# Side-chain substitutions in a minibinder against PTS fructose transporter subunit IIA

The target is PTS fructose transporter subunit IIA from Sutterella sp. AM11-39.

Target sequence: MVTTYLFIIAHAPLAGALKQCAEHVFSHDARIADRVEAFDIPADSDTDEWRARIYEKLPKAPDSCLVLTDIVGATPFNIAESMLHADNTAVLSGMNLPMVLTAIVHRDESLADVVRVVSEAGIASAAKPALRKD

Starting binder sequence: SRELYKEAKRELKSLVRKGRIEEALSSARKFVERFKENGDYESAIWILLVLFFMLEGAGEEDAGEEAARMRAEVKRELAAQ

Predicted starting complex, target first:
Amino acid sequence: MVTTYLFIIAHAPLAGALKQCAEHVFSHDARIADRVEAFDIPADSDTDEWRARIYEKLPKAPDSCLVLTDIVGATPFNIAESMLHADNTAVLSGMNLPMVLTAIVHRDESLADVVRVVSEAGIASAAKPALRKD
Amino acid sequence: SRELYKEAKRELKSLVRKGRIEEALSSARKFVERFKENGDYESAIWILLVLFFMLEGAGEEDAGEEAARMRAEVKRELAAQ
Repeated sequence: MVTTYLFIIAHAPLAGALKQCAEHVFSHDARIADRVEAFDIPADSDTDEWRARIYEKLPKAPDSCLVLTDIVGATPFNIAESMLHADNTAVLSGMNLPMVLTAIVHRDESLADVVRVVSEAGIASAAKPALRKD
Repeated sequence: SRELYKEAKRELKSLVRKGRIEEALSSARKFVERFKENGDYESAIWILLVLFFMLEGAGEEDAGEEAARMRAEVKRELAAQ
């Protein structure tokens, strides 16, 4: 069975916090711990060491990886983009908790399908403002 | 060793930043041999991956491919032991 692993690469401490939230939601399912990796990137980090560290943890074919990151153009995003040297890897930025949870729920789907549903979930989560009715 | 790794990383980073790419590759080969002489194949494999990303970040595609080939060779040597 092919699976899509989830890597969270973000400004410290955001990646670890999101993984903890997912573990809480899924009752600390041990399978989540094996398929979800959180990488909290500190300020003034050695980016080439981080690139190497994360690249080495990427799953091997036939499994895939979705990388979620925070801000386009920042160090964590640039590190995440380096993971695209691996063929079975995709990157989405501007992540939120719904995207993390959706990636986990759909992990047994193809990388293309996971990317689609996660992206849709992230957009949909922000698209319904709750405004006070007068 | 940890100290040898730090020395290698510092030298390679300096050479790549100065655009002395062939010297960086040559220096990497020498450090890899020193790591292997110490039985430290893991540091050799690791420094070559870090070098690949240094070279990629500098836009040096051909040199990056050479670093990747060097790394693959060291991995093959380790697996043969």

Every structure and every effect on binding described here is a computed prediction, and none has been measured.

## Lys6Arg

Lys6, in the binder's first helix, has no lasting contact with the target. Relative to the baseline, initially the starting design, Lys6Arg is predicted to give an equivalent binder. Arginine finds no partner either, so exchanging one positive side chain for another here probably leaves the interface undisturbed. The baseline keeps Lys6.

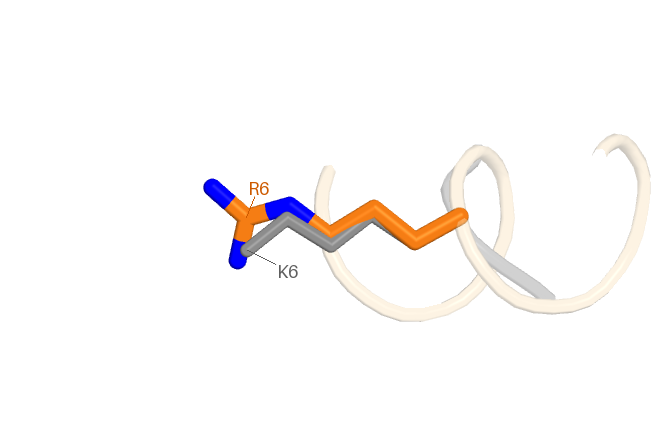
Lys6Arg, with the old side chain in gray and the new one in orange; target residues, blue in the close-ups, are too distant to appear here. Dashes in these pictures mark polar contacts in a single prediction; the text counts only contacts that most of the models share.

## Glu65Gln

Glu65 lies in the binder's fourth helix and forms no persistent contact with the target. With Glu65Gln, predicted binding stays about level with the baseline. The mutant's placement on the target is uncertain, so no contacts can be assigned to the glutamine. Removing this negative charge brings no evident benefit, and Glu65 stays.

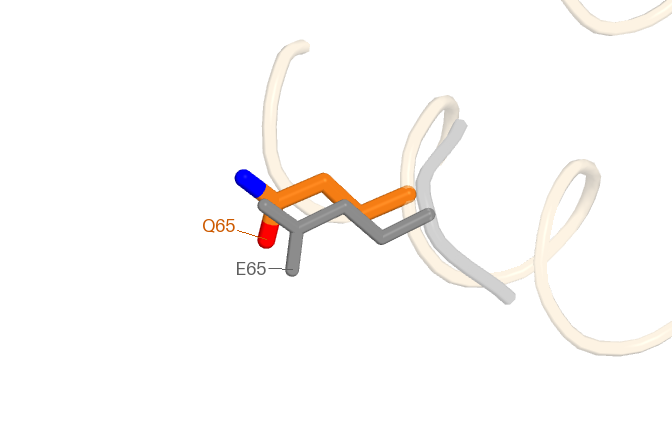
Glu65Gln, with no target residue near enough to be drawn.

## Glu61His

Glu61, also in the binder's fourth helix, likewise lacks a regular partner on the target. The computed outcome for Glu61His, against the baseline, is a gain. Histidine makes no lasting contact, and binder Met54 loses its packing against target Asp48, so the contacts do not explain the result. Shedding a negative charge might help against an acidic site, although doing so at position 65 has no such effect. His61 enters the baseline.

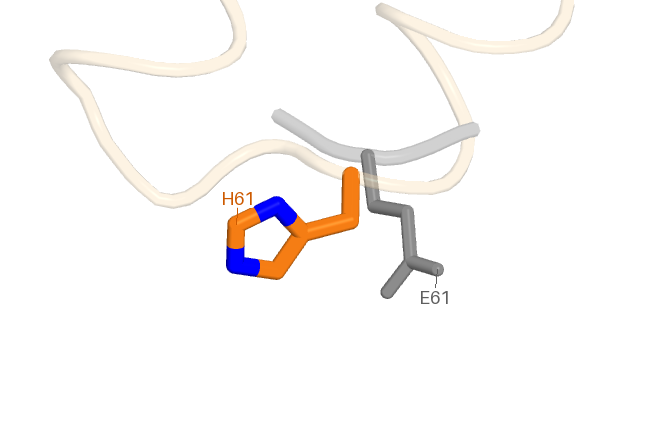
Glu61His, with no target residue within drawing range.

## Glu56Ile

The binder's Glu56, in its third helix, rests against target His85, to which it also hydrogen-bonds in the starting design. Glu56Ile is predicted to make a much poorer binder than the baseline. No reliable bound arrangement emerges. Isoleucine is branched near the backbone and has no polar tip, so it plausibly makes a poor neighbor for the histidine ring. Glutamate is retained.

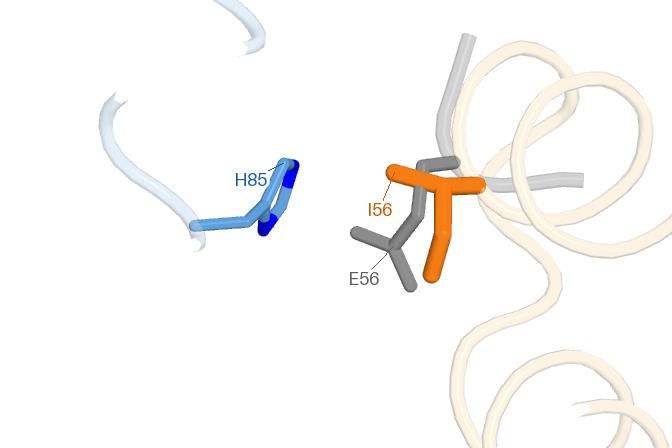
Glu56Ile in the binder, beside target His85.

## Tyr5His

Tyr5, in the binder's first helix, lies against target Glu49 and hydrogen-bonds to it. With Tyr5His, predicted binding deteriorates relative to the baseline. The mutant cannot be positioned with confidence. Histidine can donate a hydrogen bond, but it is shorter than tyrosine and may be unable to reach the carboxylate while packing against the same side chain. Tyr5 stays.

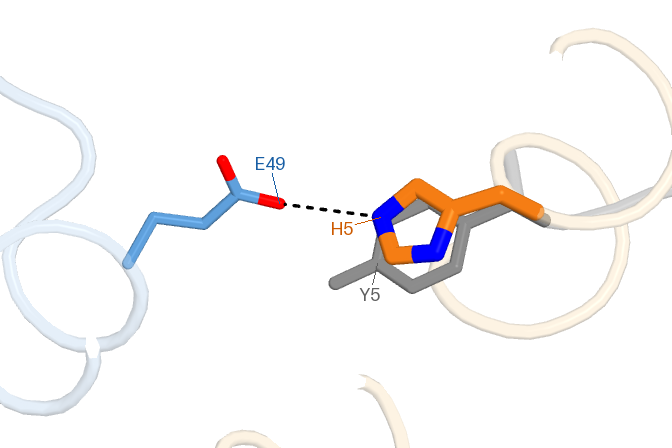
Tyr5His and target Glu49.

## Lys9Arg/Phe53Ile

Lys9, in the binder's first helix, forms salt bridges with target Asp46 and Glu49 and packs against the latter. Phe53, in the third helix, lies across target Arg51, Ala52, Tyr55 and Ser82. The computed outcome for Lys9Arg/Phe53Ile is a large loss against the baseline.

The geometry of the complex becomes uncertain. Arginine preserves the charge at position 9, whereas isoleucine gives up a broad, flat ring. That makes position 53 the likelier cause, but this mutant cannot separate the two. Neither substitution is kept.

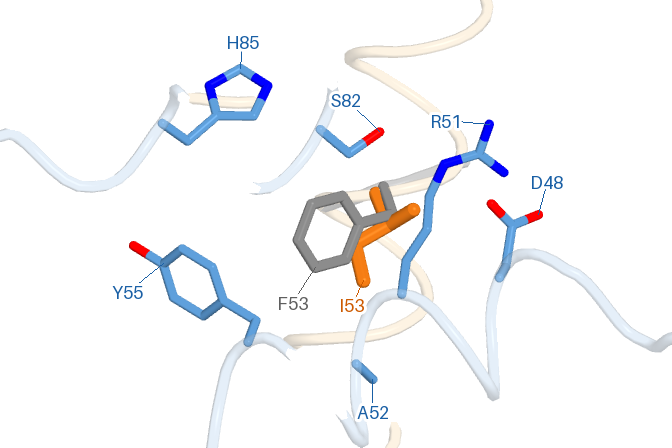
Phe53Ile, laid onto the earlier design's pose, among target Asp48, Arg51, Ala52, Tyr55, Ser82 and His85.

## Phe53Met

Here binder Phe53, with its contacts to target Arg51, Ala52, Tyr55 and Ser82, is replaced alone. Relative to the baseline, Phe53Met is expected to bind far more weakly. The prediction settles on no dependable binding mode. Methionine is hydrophobic and fairly long, but also narrow and flexible, which suggests that this patch needs the shape and rigidity of a ring as well as nonpolar surface. The baseline keeps Phe53.

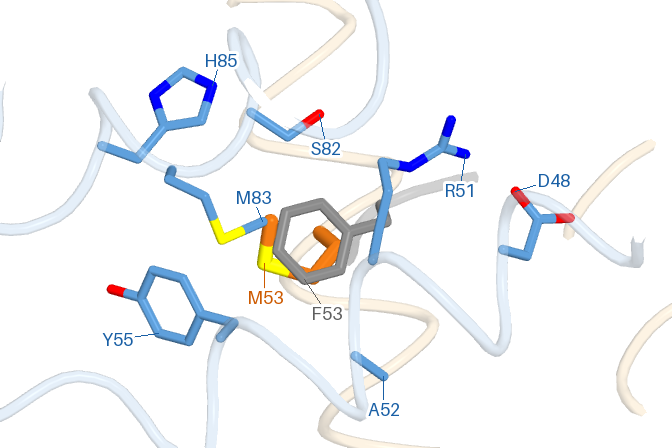
Phe53Met with target Asp48, Arg51, Ala52, Tyr55, Ser82, Met83 and His85.

## Leu49Trp

Leu49, in the binder's third helix, nestles against Ala52, Tyr55 and Glu56 on a target helix. With Leu49Trp, modelled binding falls below that of the baseline. Where the tryptophan would sit is unresolved. Leucine may already fill the available space, in which case a bulky indole would hold the two helices apart. Leu49 remains.

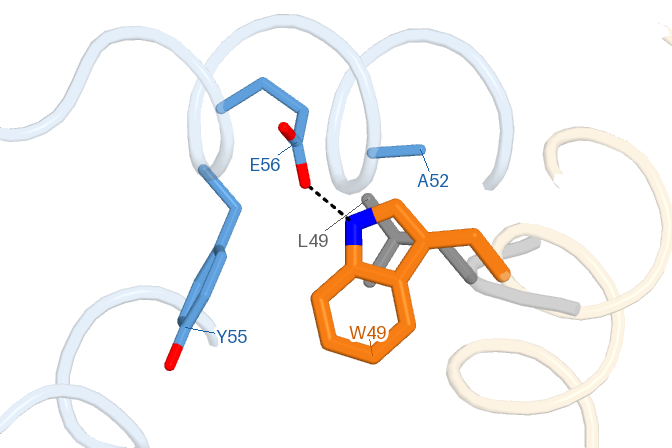
Leu49Trp facing target Ala52, Tyr55 and Glu56.

## Lys9Ile/Trp46Pro

Binder Lys9 pairs with target Asp46 and Glu49. Trp46, in the binder's third helix, hydrogen-bonds to target Glu49 and covers target Ala52, Arg53 and Glu56. Against the baseline, Lys9Ile/Trp46Pro comes out as a large predicted loss.

No trustworthy complex is obtained. Isoleucine cannot form salt bridges, while proline removes a side-chain hydrogen-bond donor and tends to disrupt a helix. Either could be responsible, and both are discarded.

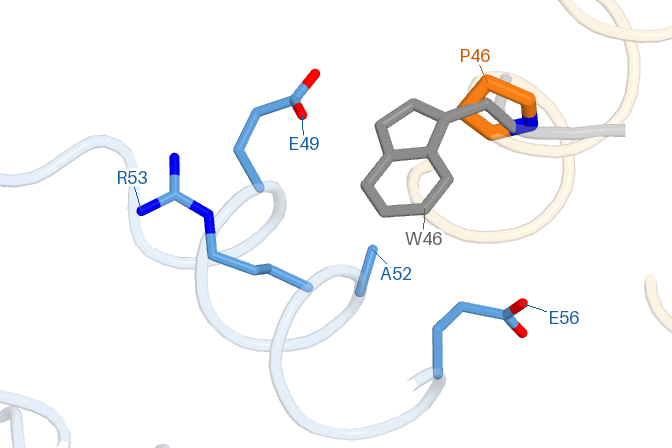
Trp46Pro, laid onto the earlier design's pose, with target Glu49, Ala52, Arg53 and Glu56.

## Glu56Leu

This mutant alters binder Glu56, the neighbor of target His85. Glu56Leu yields a far poorer predicted binder than the baseline. Its bound position is ill defined. Leucine suits helices better than isoleucine does, yet fares similarly, so the loss of the polar, negative group seems a better explanation than branching near the backbone. Glutamate stays.

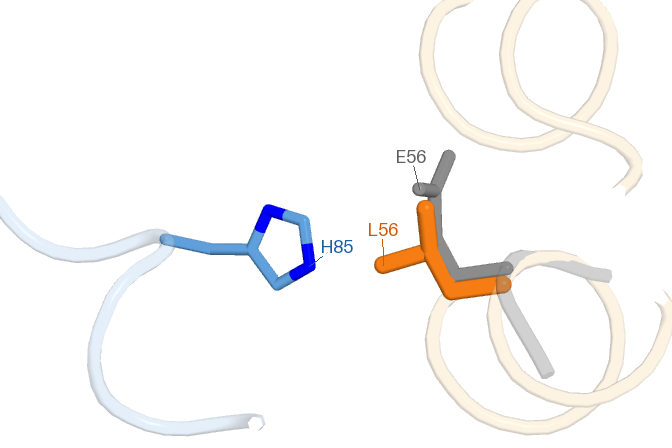
Glu56Leu in the binder, next to target His85.

## Glu56Arg

The same binder glutamate, lying against target His85, now becomes a long, positive residue. With Glu56Arg, predicted binding declines from the baseline. Again the complex is too uncertain to give contacts. The loss is smaller than with isoleucine or leucine, perhaps because arginine remains polar and flexible. All three results are consistent with a preference for a carboxylate beside the histidine, and Glu56 is kept.

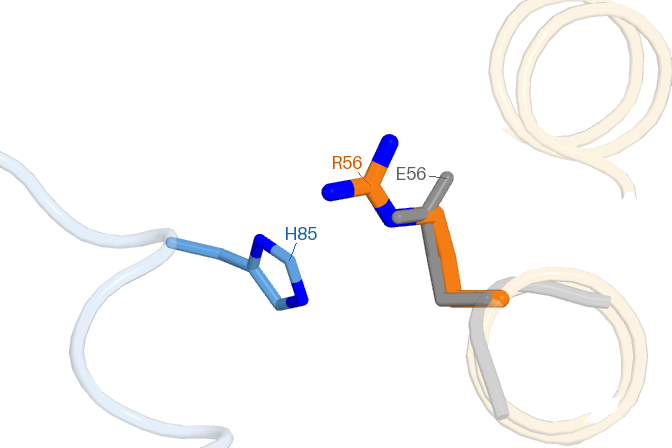
Glu56Arg in the binder, shown with target His85.

## Trp46Arg

Binder Trp46 donates a hydrogen bond to target Glu49 and packs against target Ala52, Arg53 and Glu56. The computed outcome for Trp46Arg is a large gain over the baseline.

Arg46 forms salt bridges with both target Glu49 and target Glu56 and still packs against Ala52. Elsewhere, binder Phe53 and Met54 come into contact with target Asp48, while Lys9 stops packing against Glu49 but keeps its salt bridges. Arginine probably suits this spot because its aliphatic stem preserves some packing while its charged head engages two carboxylates, which neither tryptophan nor proline can complement in charge. Arg46 joins His61 in the baseline.

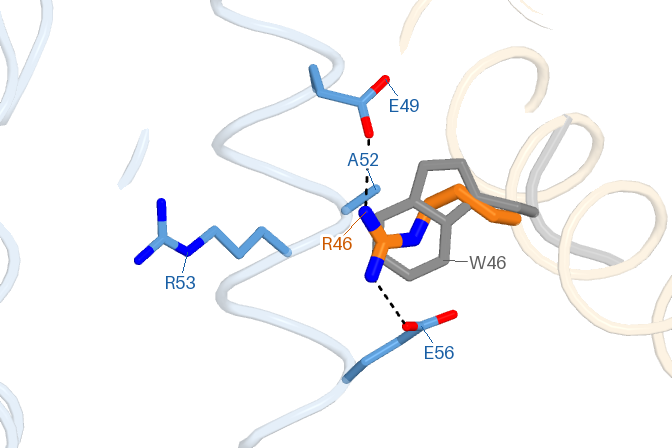
Trp46Arg with target Glu49, Ala52, Arg53 and Glu56.

## Tyr5Pro/Met54Phe

Binder Tyr5 packs against target Glu49 and hydrogen-bonds to it, and Met54, in the binder's third helix, touches target Asp48. Relative to the baseline, Tyr5Pro/Met54Phe is predicted to make a much weaker binder.

Pro5 has no lasting target contact, while Phe54 still meets Asp48. Binder Lys9 now packs against Asp48, and Lys13 forms a salt bridge with it. Binder Val50 loses target Glu49, and Phe53 trades target Asp48 and Ala52 for His85. The binder appears to have shifted, possibly through loss of the tyrosine anchor or crowding by the new ring. Neither substitution can be blamed alone, and neither is carried forward.

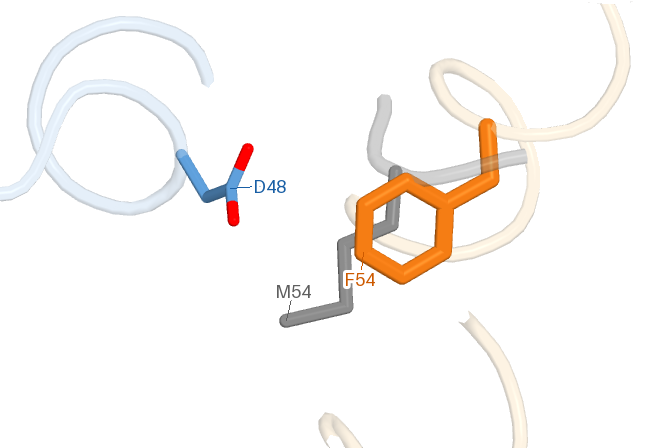
Met54Phe beside target Asp48.

## Lys13Arg/Glu37Arg

Lys13 in the binder's first helix and Glu37 in its second both lack persistent target contacts in the baseline. With Lys13Arg/Glu37Arg, predicted binding improves.

Arg13 forms a salt bridge with Asp46 in a target loop, while Arg37 finds no partner. The slightly longer reach and broader charged head of arginine may account for the new pair. The charge reversal at position 37 could also help at a distance, so the credit cannot be divided. Both substitutions enter the baseline.

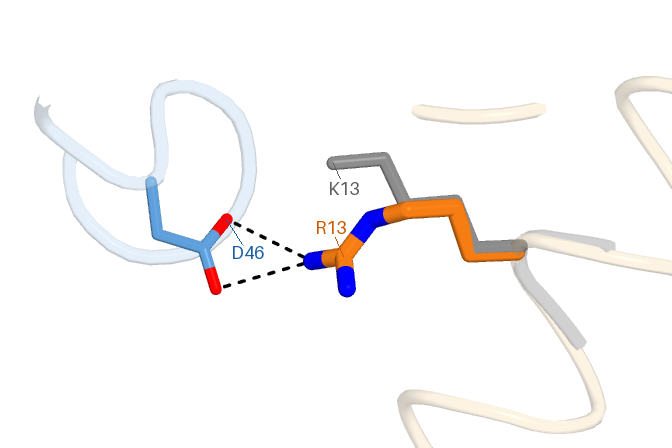
Lys13Arg and target Asp46.

## Lys9Asp

Binder Lys9 now packs against target Asp46 and forms salt bridges with Asp46 and Glu49. The computed outcome for Lys9Asp, compared with the baseline, is a large loss.

Asp9 puts a negative charge close to both carboxylates, so attraction presumably turns into repulsion. Binder Arg13 gains a salt bridge with target Asp48, which evidently does not compensate, and Phe53 loses contact with that residue. Lys9 is retained.

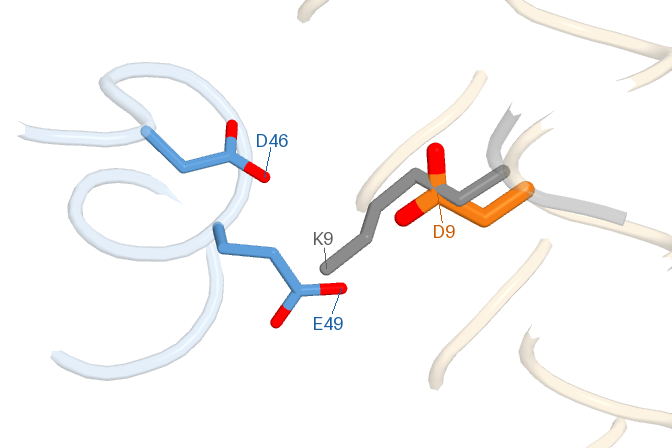
Lys9Asp with target Asp46 and Glu49.

## Tyr5Leu

Binder Tyr5 still provides both packing and a hydrogen bond to target Glu49. Tyr5Leu is expected to make a far poorer binder than the baseline.

Leu5 does not maintain contact with the target, and binder Val50 also loses its packing against Glu49. Together with the histidine and proline mutants, this suggests that the position needs a long ring ending in a hydrogen-bond donor. Histidine retains a ring and a donor, which may explain its smaller loss against its own baseline. Tyr5 stays.

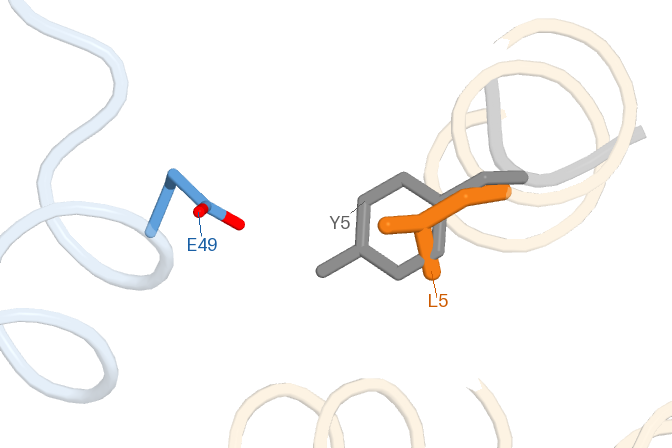
Tyr5Leu opposite target Glu49.

## The resulting design

The best design overall carries Lys13Arg/Glu37Arg/Trp46Arg/Glu61His. It is predicted to bind far better than the starting design, and its interface is modelled with confidence.

Final binder sequence: SRELYKEAKRELRSLVRKGRIEEALSSARKFVERFKRNGDYESAIRILLVLFFMLEGAGEHDAGEEAARMRAEVKRELAAQ

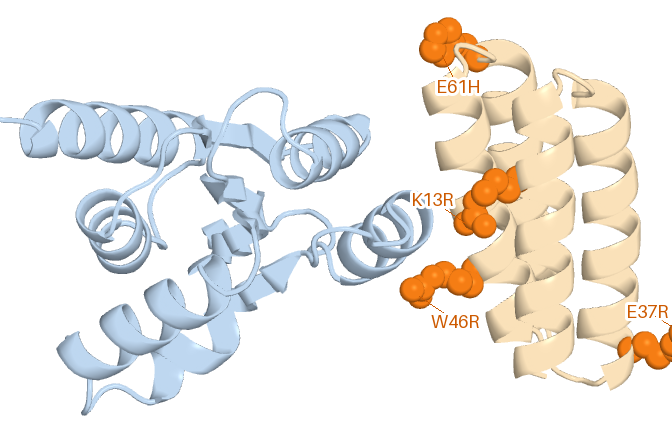
The whole final complex, with the target in pale blue, the binder in pale orange and the side chains that differ from the start as orange spheres.

## What the target wants from a binder

The predictions favor positive side chains facing the target's Asp46, Glu49 and Glu56. Binder Lys9 bridges Asp46 and Glu49, Arg13 adds a second partner for Asp46, and Arg46 spans the two glutamates, giving the largest predicted gain from a single substitution. Tyrosine is favored at binder position 5, where it both packs against target Glu49 and hydrogen-bonds to it.

Beside these charges, the predictions favor close-fitting packing: phenylalanine at binder position 53, against target Asp48, Arg51, Ala52, Tyr55 and Ser82, and leucine at position 49, against Ala52, Tyr55 and Glu56. Next to target His85, glutamate at binder position 56 outperforms every replacement tried.

Binder Val50, Phe52, Met54 and Arg71 also contact the target, at Glu49, His85, Asp48 and Glu56 respectively, but none is varied alone. His61 helps in the predictions for no visible reason, and the contribution of Arg37 is unknown.

On the binder, the predictions argue against a negative charge at position 9, shorter side chains at 5, nonaromatic ones at 53, added bulk at 49, and hydrophobic or positive ones at 56. Proline in the contacting helices also looks risky, although it appears only alongside other substitutions.